# A minibinder against a DUF1499 domain-containing protein

The starting design was a 63-residue, four-helix minibinder lying across the loops of its target, a DUF1499 domain-containing protein from a Nitrospirales bacterium.

Target: MKAKTSFHDALPPCPDRPNCVSSQATDSSHFIEPIQFPGSPADAWAVLKFALQSLPRTRVIEESGWYLRAEVKSRVFGFIDDVEFLLDVQKGVIHVRSASRIGYGDLGVNRNRIEHVRKMFR

Starting design: DDDEKDRAMAKFFEGMSDEEMVRFFKENGQDFEGMKRRFSSDDSDPRIAKAAARLLRAYAKSQ

Co-folded model of the target and the binder:
Amino acid sequence: MKAKTSFHDALPPCPDRPNCVSSQATDSSHFIEPIQFPGSPADAWAVLKFALQSLPRTRVIEESGWYLRAEVKSRVFGFIDDVEFLLDVQKGVIHVRSASRIGYGDLGVNRNRIEHVRKMFR
Amino acid sequence: DDDEKDRAMAKFFEGMSDEEMVRFFKENGQDFEGMKRRFSSDDSDPRIAKAAARLLRAYAKSQ
């Protein structure tokens, strides 16, 4: 039985499907900019958590240090996307990953989700 | 847009047979009774409504 790690230093890579965006991806099709934020990391983390609470059917599954993973459930069919955040104190950014568990394409849902959250840091 | 994911899933289902779609929904841990309750909302996108109705009908046939 695999134990869950107690800390994180990188977000998982995107699978080879057009249903994932990551700020740590090296290819343009999966890449999305990390979230820039004003002020302190602690204030930015609070804004992030507030933003996630504003998203419908979003549940924080894990929060440890500067890492957060949430599940976002769609309204009718109930399918879950995974959304992950990792704040990099040295670079002053929040790295992001948003990915669908199933299907081939996502019609831009994961990218749009991250852009929505980004707006909360303005 | 709160329905964006469900619209994407509706499009994904268009590439499946009824049997594949029902199997896919079950294998991903989804609850047909829960979906039936949520679908009855009158604010559903017509594309979502069409896919949900198809899925519920296919499920009923599989019982």
């Amino acid at each position: 039985m695999k134990a869950k790690t107690s800390f994180h230093d990188a977000l998982p890579p995107c699978p080879d499907r057009p249903n994932c965006v990551s700020s740590q991806a090296t290819d343009s099709s999966h890449f999305i900019e990390p979230i820039q934020f004003p002020g302190s990391p602690a204030d930015a983390w609070a804004v992030l958590k507030f933003a996630l609470q504003s998203l419908p059917r979003t549940r924080v599954i894990e929060e440890s240090g500067w890492y957060l993973r949430a599940e976002v459930k769609s309204r009718v069919f109930g399918f879950i996307d995974d959304v992950e955040f990792l704040l990099d104190v040295q670079k002053g950014v929040i790295h992001v990953r948003s990915a669908s568990r199933i299907g081939y394409g996502d019609l831009g849902v994961n990218r749009n989700r991250i852009e929505h959250v980004r707006k909360m840091f303005r | 847009d709160d329905d964006e994911k469900d619209r994407a899933m509706a499009k994904f289902f268009e590439g499946m047979s009824d049997e594949e779609m029902v199997r896919f929904f079950k294998e991903n841990g989804q609850d047909f009774e829960g979906m039936k309750r949520r679908f009855s909302s009158d604010d559903s996108d017509p594309r979502i409504a069409k896919a949900a109705a198809r899925l519920l009908r296919a499920y009923a046939k599989s019982q």

The complexes described here were modeled, and every binding outcome is a prediction, not a measurement.

Binder M9, F13, F24, F25, M35, I48, A52 and L55 formed a nonpolar surface around target V76, F77 and F79. In the first helix, binder D6 hydrogen-bonded to target S74 and the backbone of R75, V76 and F77, while binder K5 paired with target D81. Each variant was compared with the incumbent, the best design up to that point. Residues below belong to the binder unless marked as the target's.

## I48L and A51D

Replacing I48 and A51 in helix 4 brought a predicted loss. L48 kept target V76 but lost target F77, as did F13 and A52. D51, like the alanine, only grazed that ring. A charge beside an aromatic surface may have been costly, but neither replacement was tested alone.

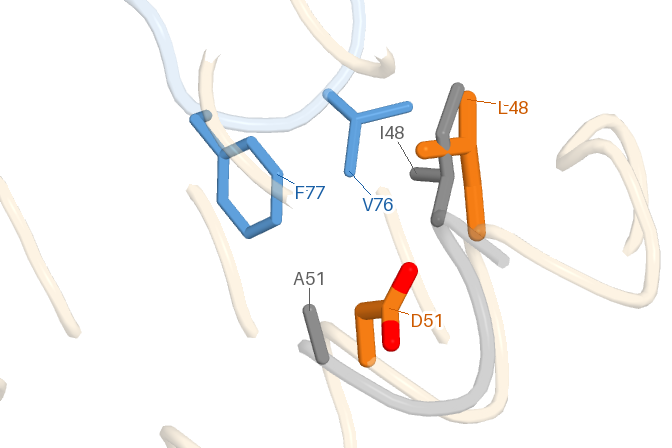
I48L and A51D near target V76 and F77, with old side chains in gray, new ones in orange and target residues in blue. These views use one predicted model apiece and draw its polar contacts as dashes; a bond that most other predictions lack is treated as absent in the text.

## M9R and F13M

With M9R and F13M in helix 1, the variant was predicted to bind far more weakly. Both original residues had touched target F77 and F79. R9 kept only F79 of those rings and M13 only F77. A new salt bridge from R9 to target D81 apparently could not repay the thinner hydrophobic cover.

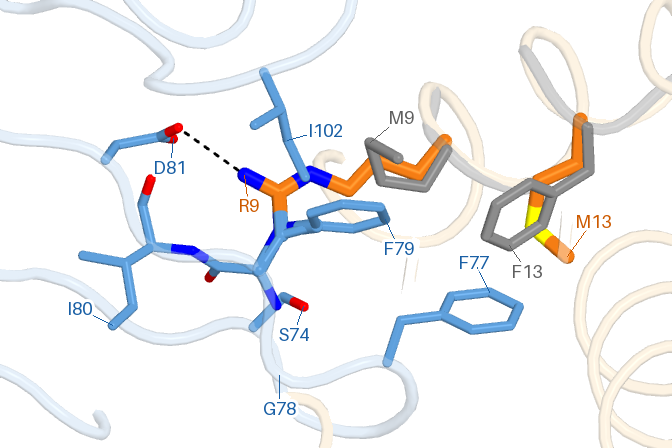
M9R and F13M beside target F77, F79 and D81.

## A51L and A52L

Two leucines in helix 4, A51L and A52L, left predicted binding about the same, and the incumbent stayed. Both rested against target F77, which previously only A52 had properly reached. M9 and F13 lost that ring, suggesting that the added bulk merely redistributed contact.

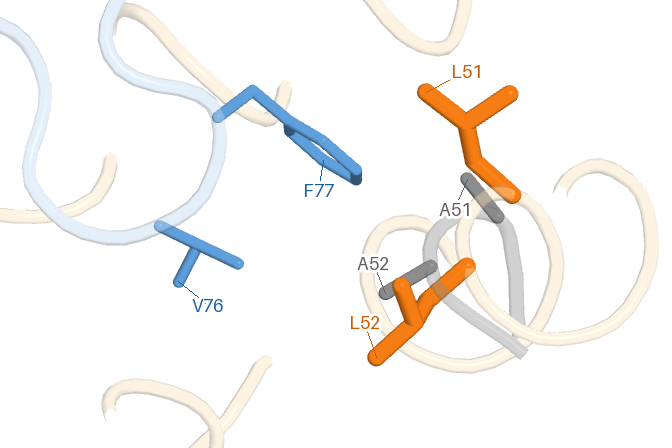
A51L and A52L beside target V76 and F77.

## A10F

A10F in helix 1 produced a large predicted loss. The alanine had skimmed target F77, and the phenylalanine found no steady target contact. M9 lost target F77 and F24 lost target F79, so the ring may have disturbed its neighbors' packing.

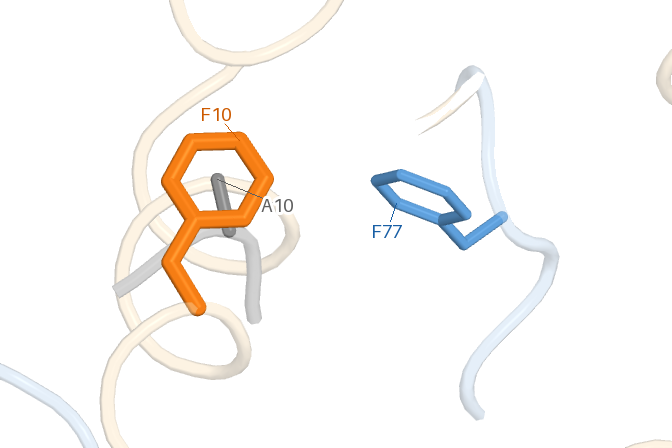
A10F near target F77.

## K5Q and M35F

K5Q and M35F together gave a predicted gain and became the incumbent. In helix 1, Q5 traded the lysine's salt bridge with target D81 and hydrogen bond to target S100 for hydrogen bonds to target D81 and the backbone of target V72 and F79. An amide can both donate and accept, which suits exposed backbone. In helix 3, F35 kept the methionine's contacts with target V76 and F77. The credit could not be divided.

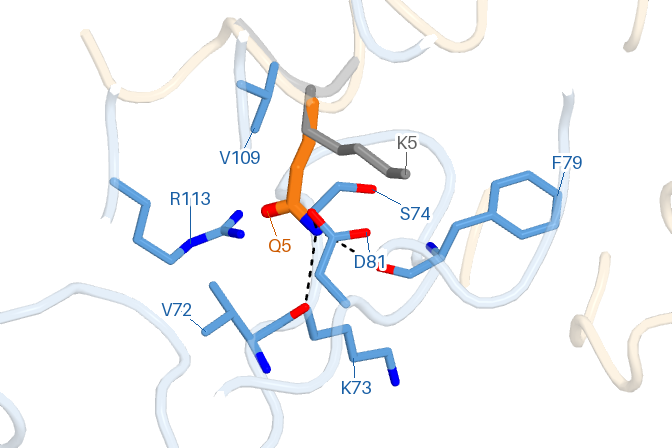
K5Q among target V72, S74, F79 and D81.

## A52P

A52P was predicted to weaken binding sharply. The proline kept target F77 and added target V76, so the contacts did not explain the result. Proline lacks a backbone NH and probably strained helix 4.

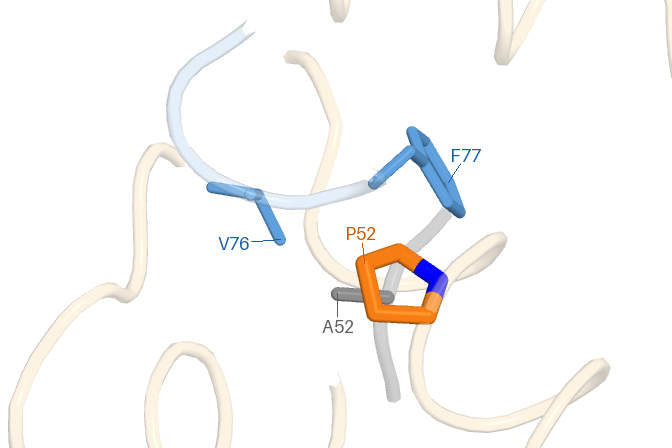
A52P beside target V76 and F77.

## Q30Y

The loop replacement Q30Y was inferior by the score. The glutamine had lain against target F79, whereas the tyrosine touched target F77 and hydrogen-bonded to its backbone. M9 and F13 lost that ring, perhaps crowded out by the tyrosine.

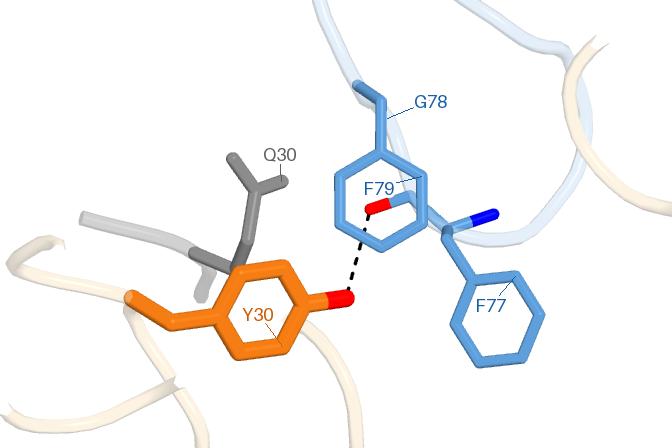
Q30Y beside target F77, G78 and F79.

## D2N and F12L

The variant with D2N and F12L was predicted to bind more weakly. Near the N-terminus, N2 made neutral hydrogen bonds to target R57 in place of a salt bridge. In helix 1, L12 only brushed target G103, on which the phenylalanine had rested. Either change could have been responsible.

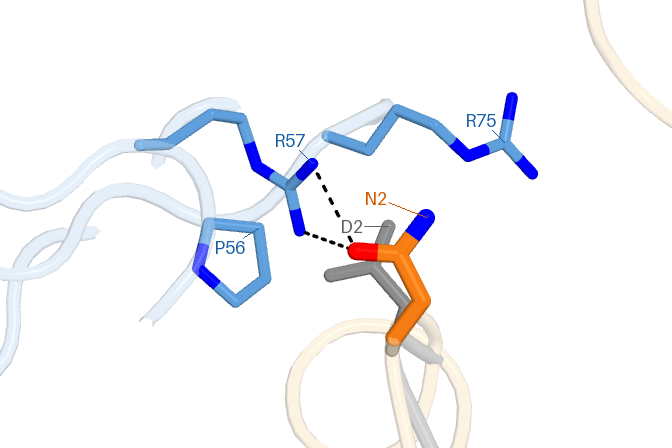
D2N near target P56, R57 and R75.

## F12R and F25H

Combining F12R with F25H led to a large predicted loss. R12 still touched target G103, and H25 in helix 2 kept target F79 while adding a hydrogen bond to the target F77 backbone. Their contacts offered little explanation, though exchanging two phenylalanines for polar residues may have weakened hydrophobic packing.

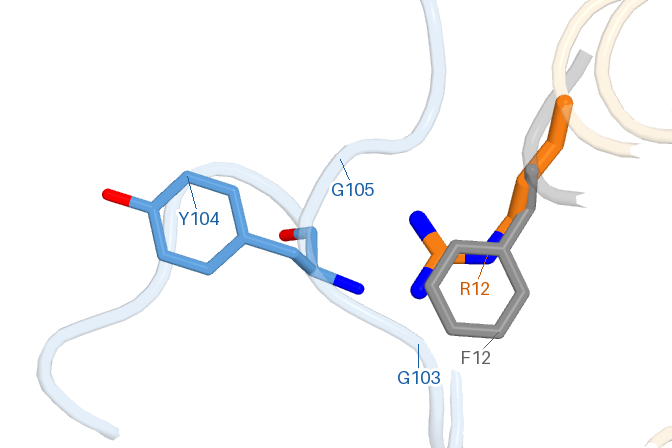
F12R beside target G103, Y104 and G105.

## M9I

M9I was predicted to strengthen binding and was carried forward. The isoleucine kept target F77 and F79 but gave up the methionine's contact with target I102, while Q5 gained a hydrogen bond to the target S74 backbone. A less flexible hydrophobic side chain may have fitted the two rings better.

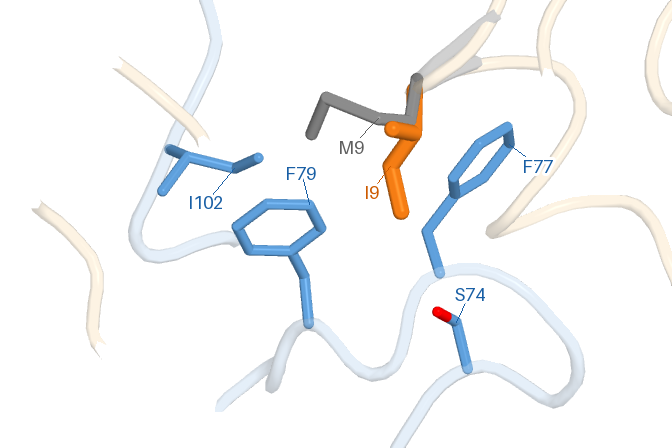
M9I among target S74, F77, F79 and I102.

## L55K

L55K in helix 4 was far inferior by the score. The leucine had sat against target F77, which the lysine scarcely reached. The pose shifted and I9 also lost that ring, consistent with a charge being unwelcome in this hydrophobic cluster.

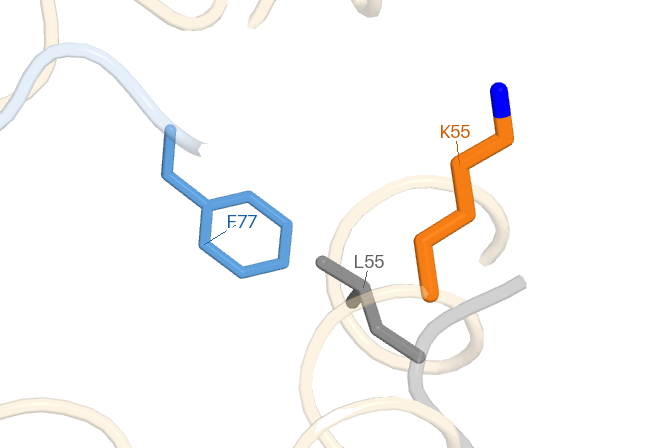
L55K near target F77.

## Q5E

A large predicted loss followed Q5E. The glutamate formed a salt bridge with target R113, but lost the glutamine's hydrogen bonds and sat close to the like charge of target D81. Lysine and glutamine could both donate hydrogen bonds here, which a carboxylate cannot.

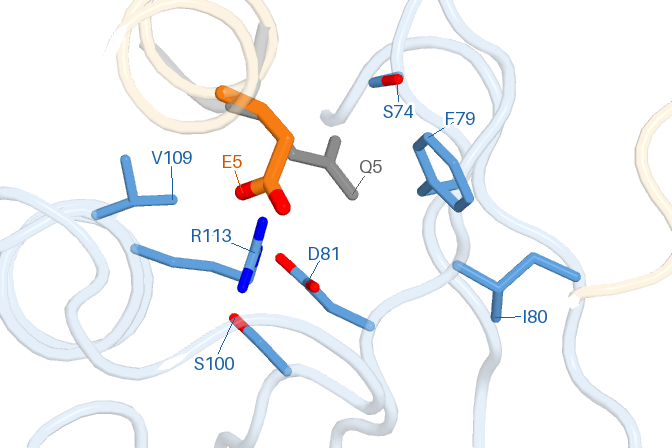
Q5E among target S74, F79, D81 and R113.

## F25Y and I48V

The variant carrying F25Y and I48V was predicted to bind more tightly and became the incumbent. Y25 kept target F79, regained the target F77 contact that F25 had lost earlier, and hydrogen-bonded to the F77 backbone, plausibly through its hydroxyl. The smaller V48 retained target V76. The tyrosine offered the more visible explanation, but its effect was not isolated.

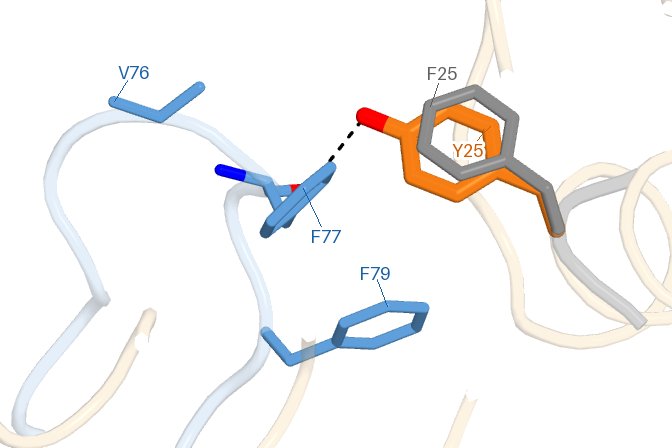
F25Y beside target V76, F77 and F79.

## D6A

D6A was predicted to weaken binding greatly. The alanine kept only a contact with target F77, losing the hydrogen bonds to target S74 and the R75–F77 backbone. The carboxylate had probably anchored that loop by accepting bonds from successive NH groups.

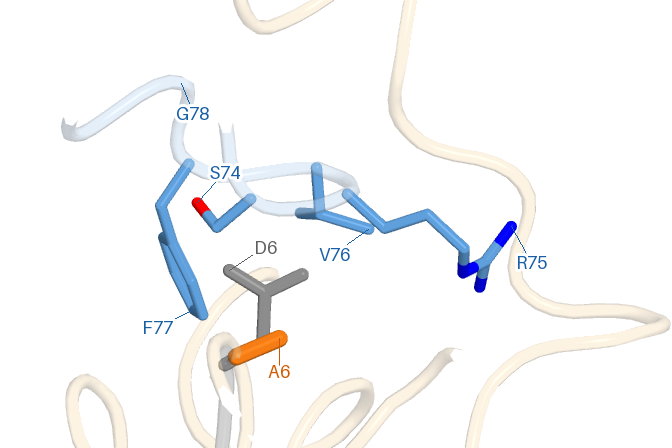
D6A beside target S74, R75, V76 and F77.

## A8L

With A8L in helix 1, the variant was far inferior by the score. The leucine kept target D106 and L107 and added target V109, but Q5 lost its bonds to the backbone of target S74 and F79. The extra bulk may have nudged the helix out of place.

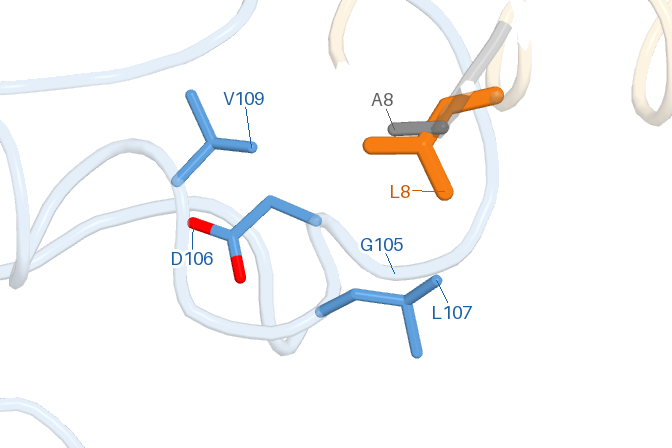
A8L among target D106, L107 and V109.

## F39V

The loop replacement F39V made no clear difference to predicted binding and was not kept. The valine largely withdrew from target V76, suggesting that the phenylalanine's contact there contributed little.

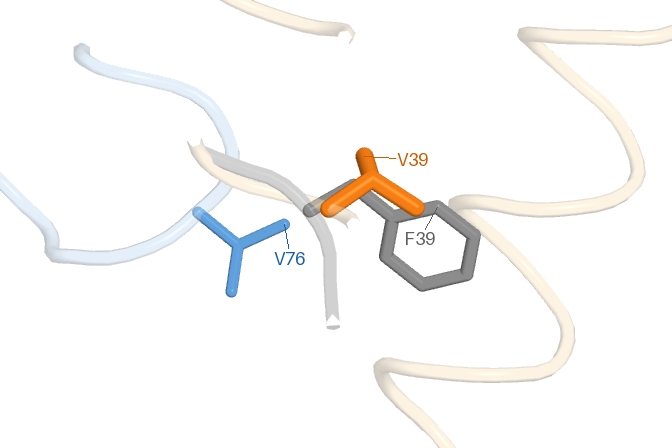
F39V near target V76.

## D2F and R38F

D2F with R38F gave a large predicted loss. F2 exchanged salt bridges with target R57 and R75 for contact with target P56 and H116. In helix 3, F38 lay against target R75 and V76 but lost the arginine's hydrogen bonds to the backbone of target V76 and F77. Those polar interactions seemingly outweighed both the new packing and relief of the repulsion between R38 and target K73.

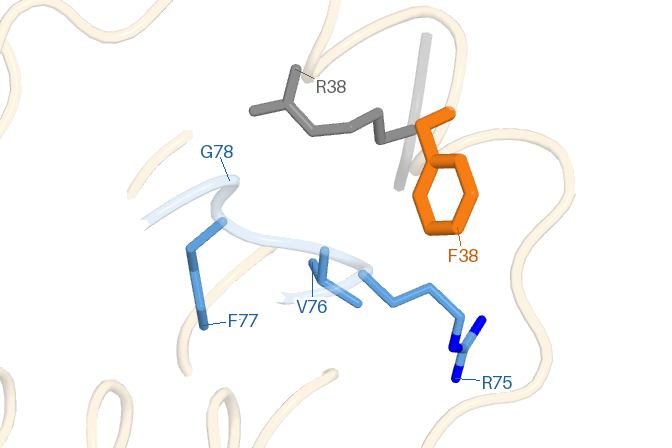
R38F beside target R75, V76 and F77.

## D6N

The variant with D6N was predicted to bind far more weakly. Although similar in size to aspartate, the asparagine made no steady target contact, and Q5 lost its bonds to the backbone of target S74 and F79. Together with D6A, this pointed to a need for the carboxylate itself.

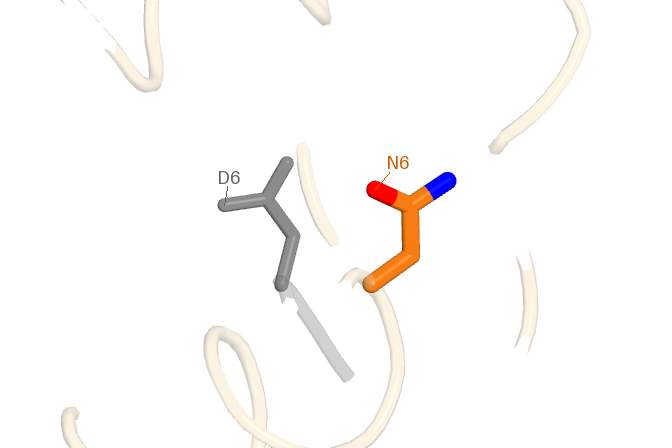
D6N, with the old binder laid onto the new pose and no target residue close enough to be drawn.

## The final design

The best design overall carried K5Q, M9I, F25Y, M35F and I48V. It was far superior to the start by the score, and its interface was predicted with confidence.

Final design: DDDEQDRAIAKFFEGMSDEEMVRFYKENGQDFEGFKRRFSSDDSDPRVAKAAARLLRAYAKSQ

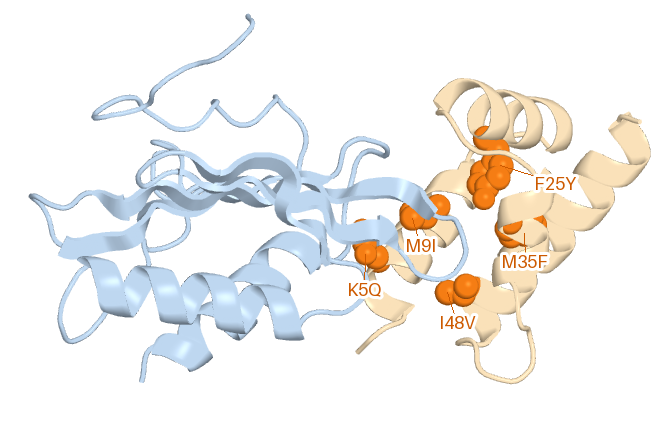
The final complex, with the target in pale blue, the binder in pale orange and side chains that differ from the start as orange spheres.

## What this target wants

The predictions favored hydrophobic cover for target V76, F77 and F79, supplied by binder I9, F13, F24, Y25, F35, V48, A52 and L55. Beside it, F12 covered target I102 and G103, and both pairs that replaced it fared worse.

They also favored precise hydrogen bonding to the target backbone around those residues. The clearest case was aspartate at binder position 6. Glutamine suited position 5, with Y25 and R38 adding further backbone bonds. An acidic position 2 near target R57 and R75 also appeared useful, although the evidence for positions 2, 25 and 38 came only from paired replacements.

The predictions argued against charge within the hydrophobic cluster, an acid at position 5 facing target D81, large side chains at 8 and 10, tyrosine at 30 and proline at 52. Valine at 39 and paired leucines at 51 and 52 were tolerated without benefit. New contacts generally did not help when they came at the expense of existing packing or hydrogen bonds.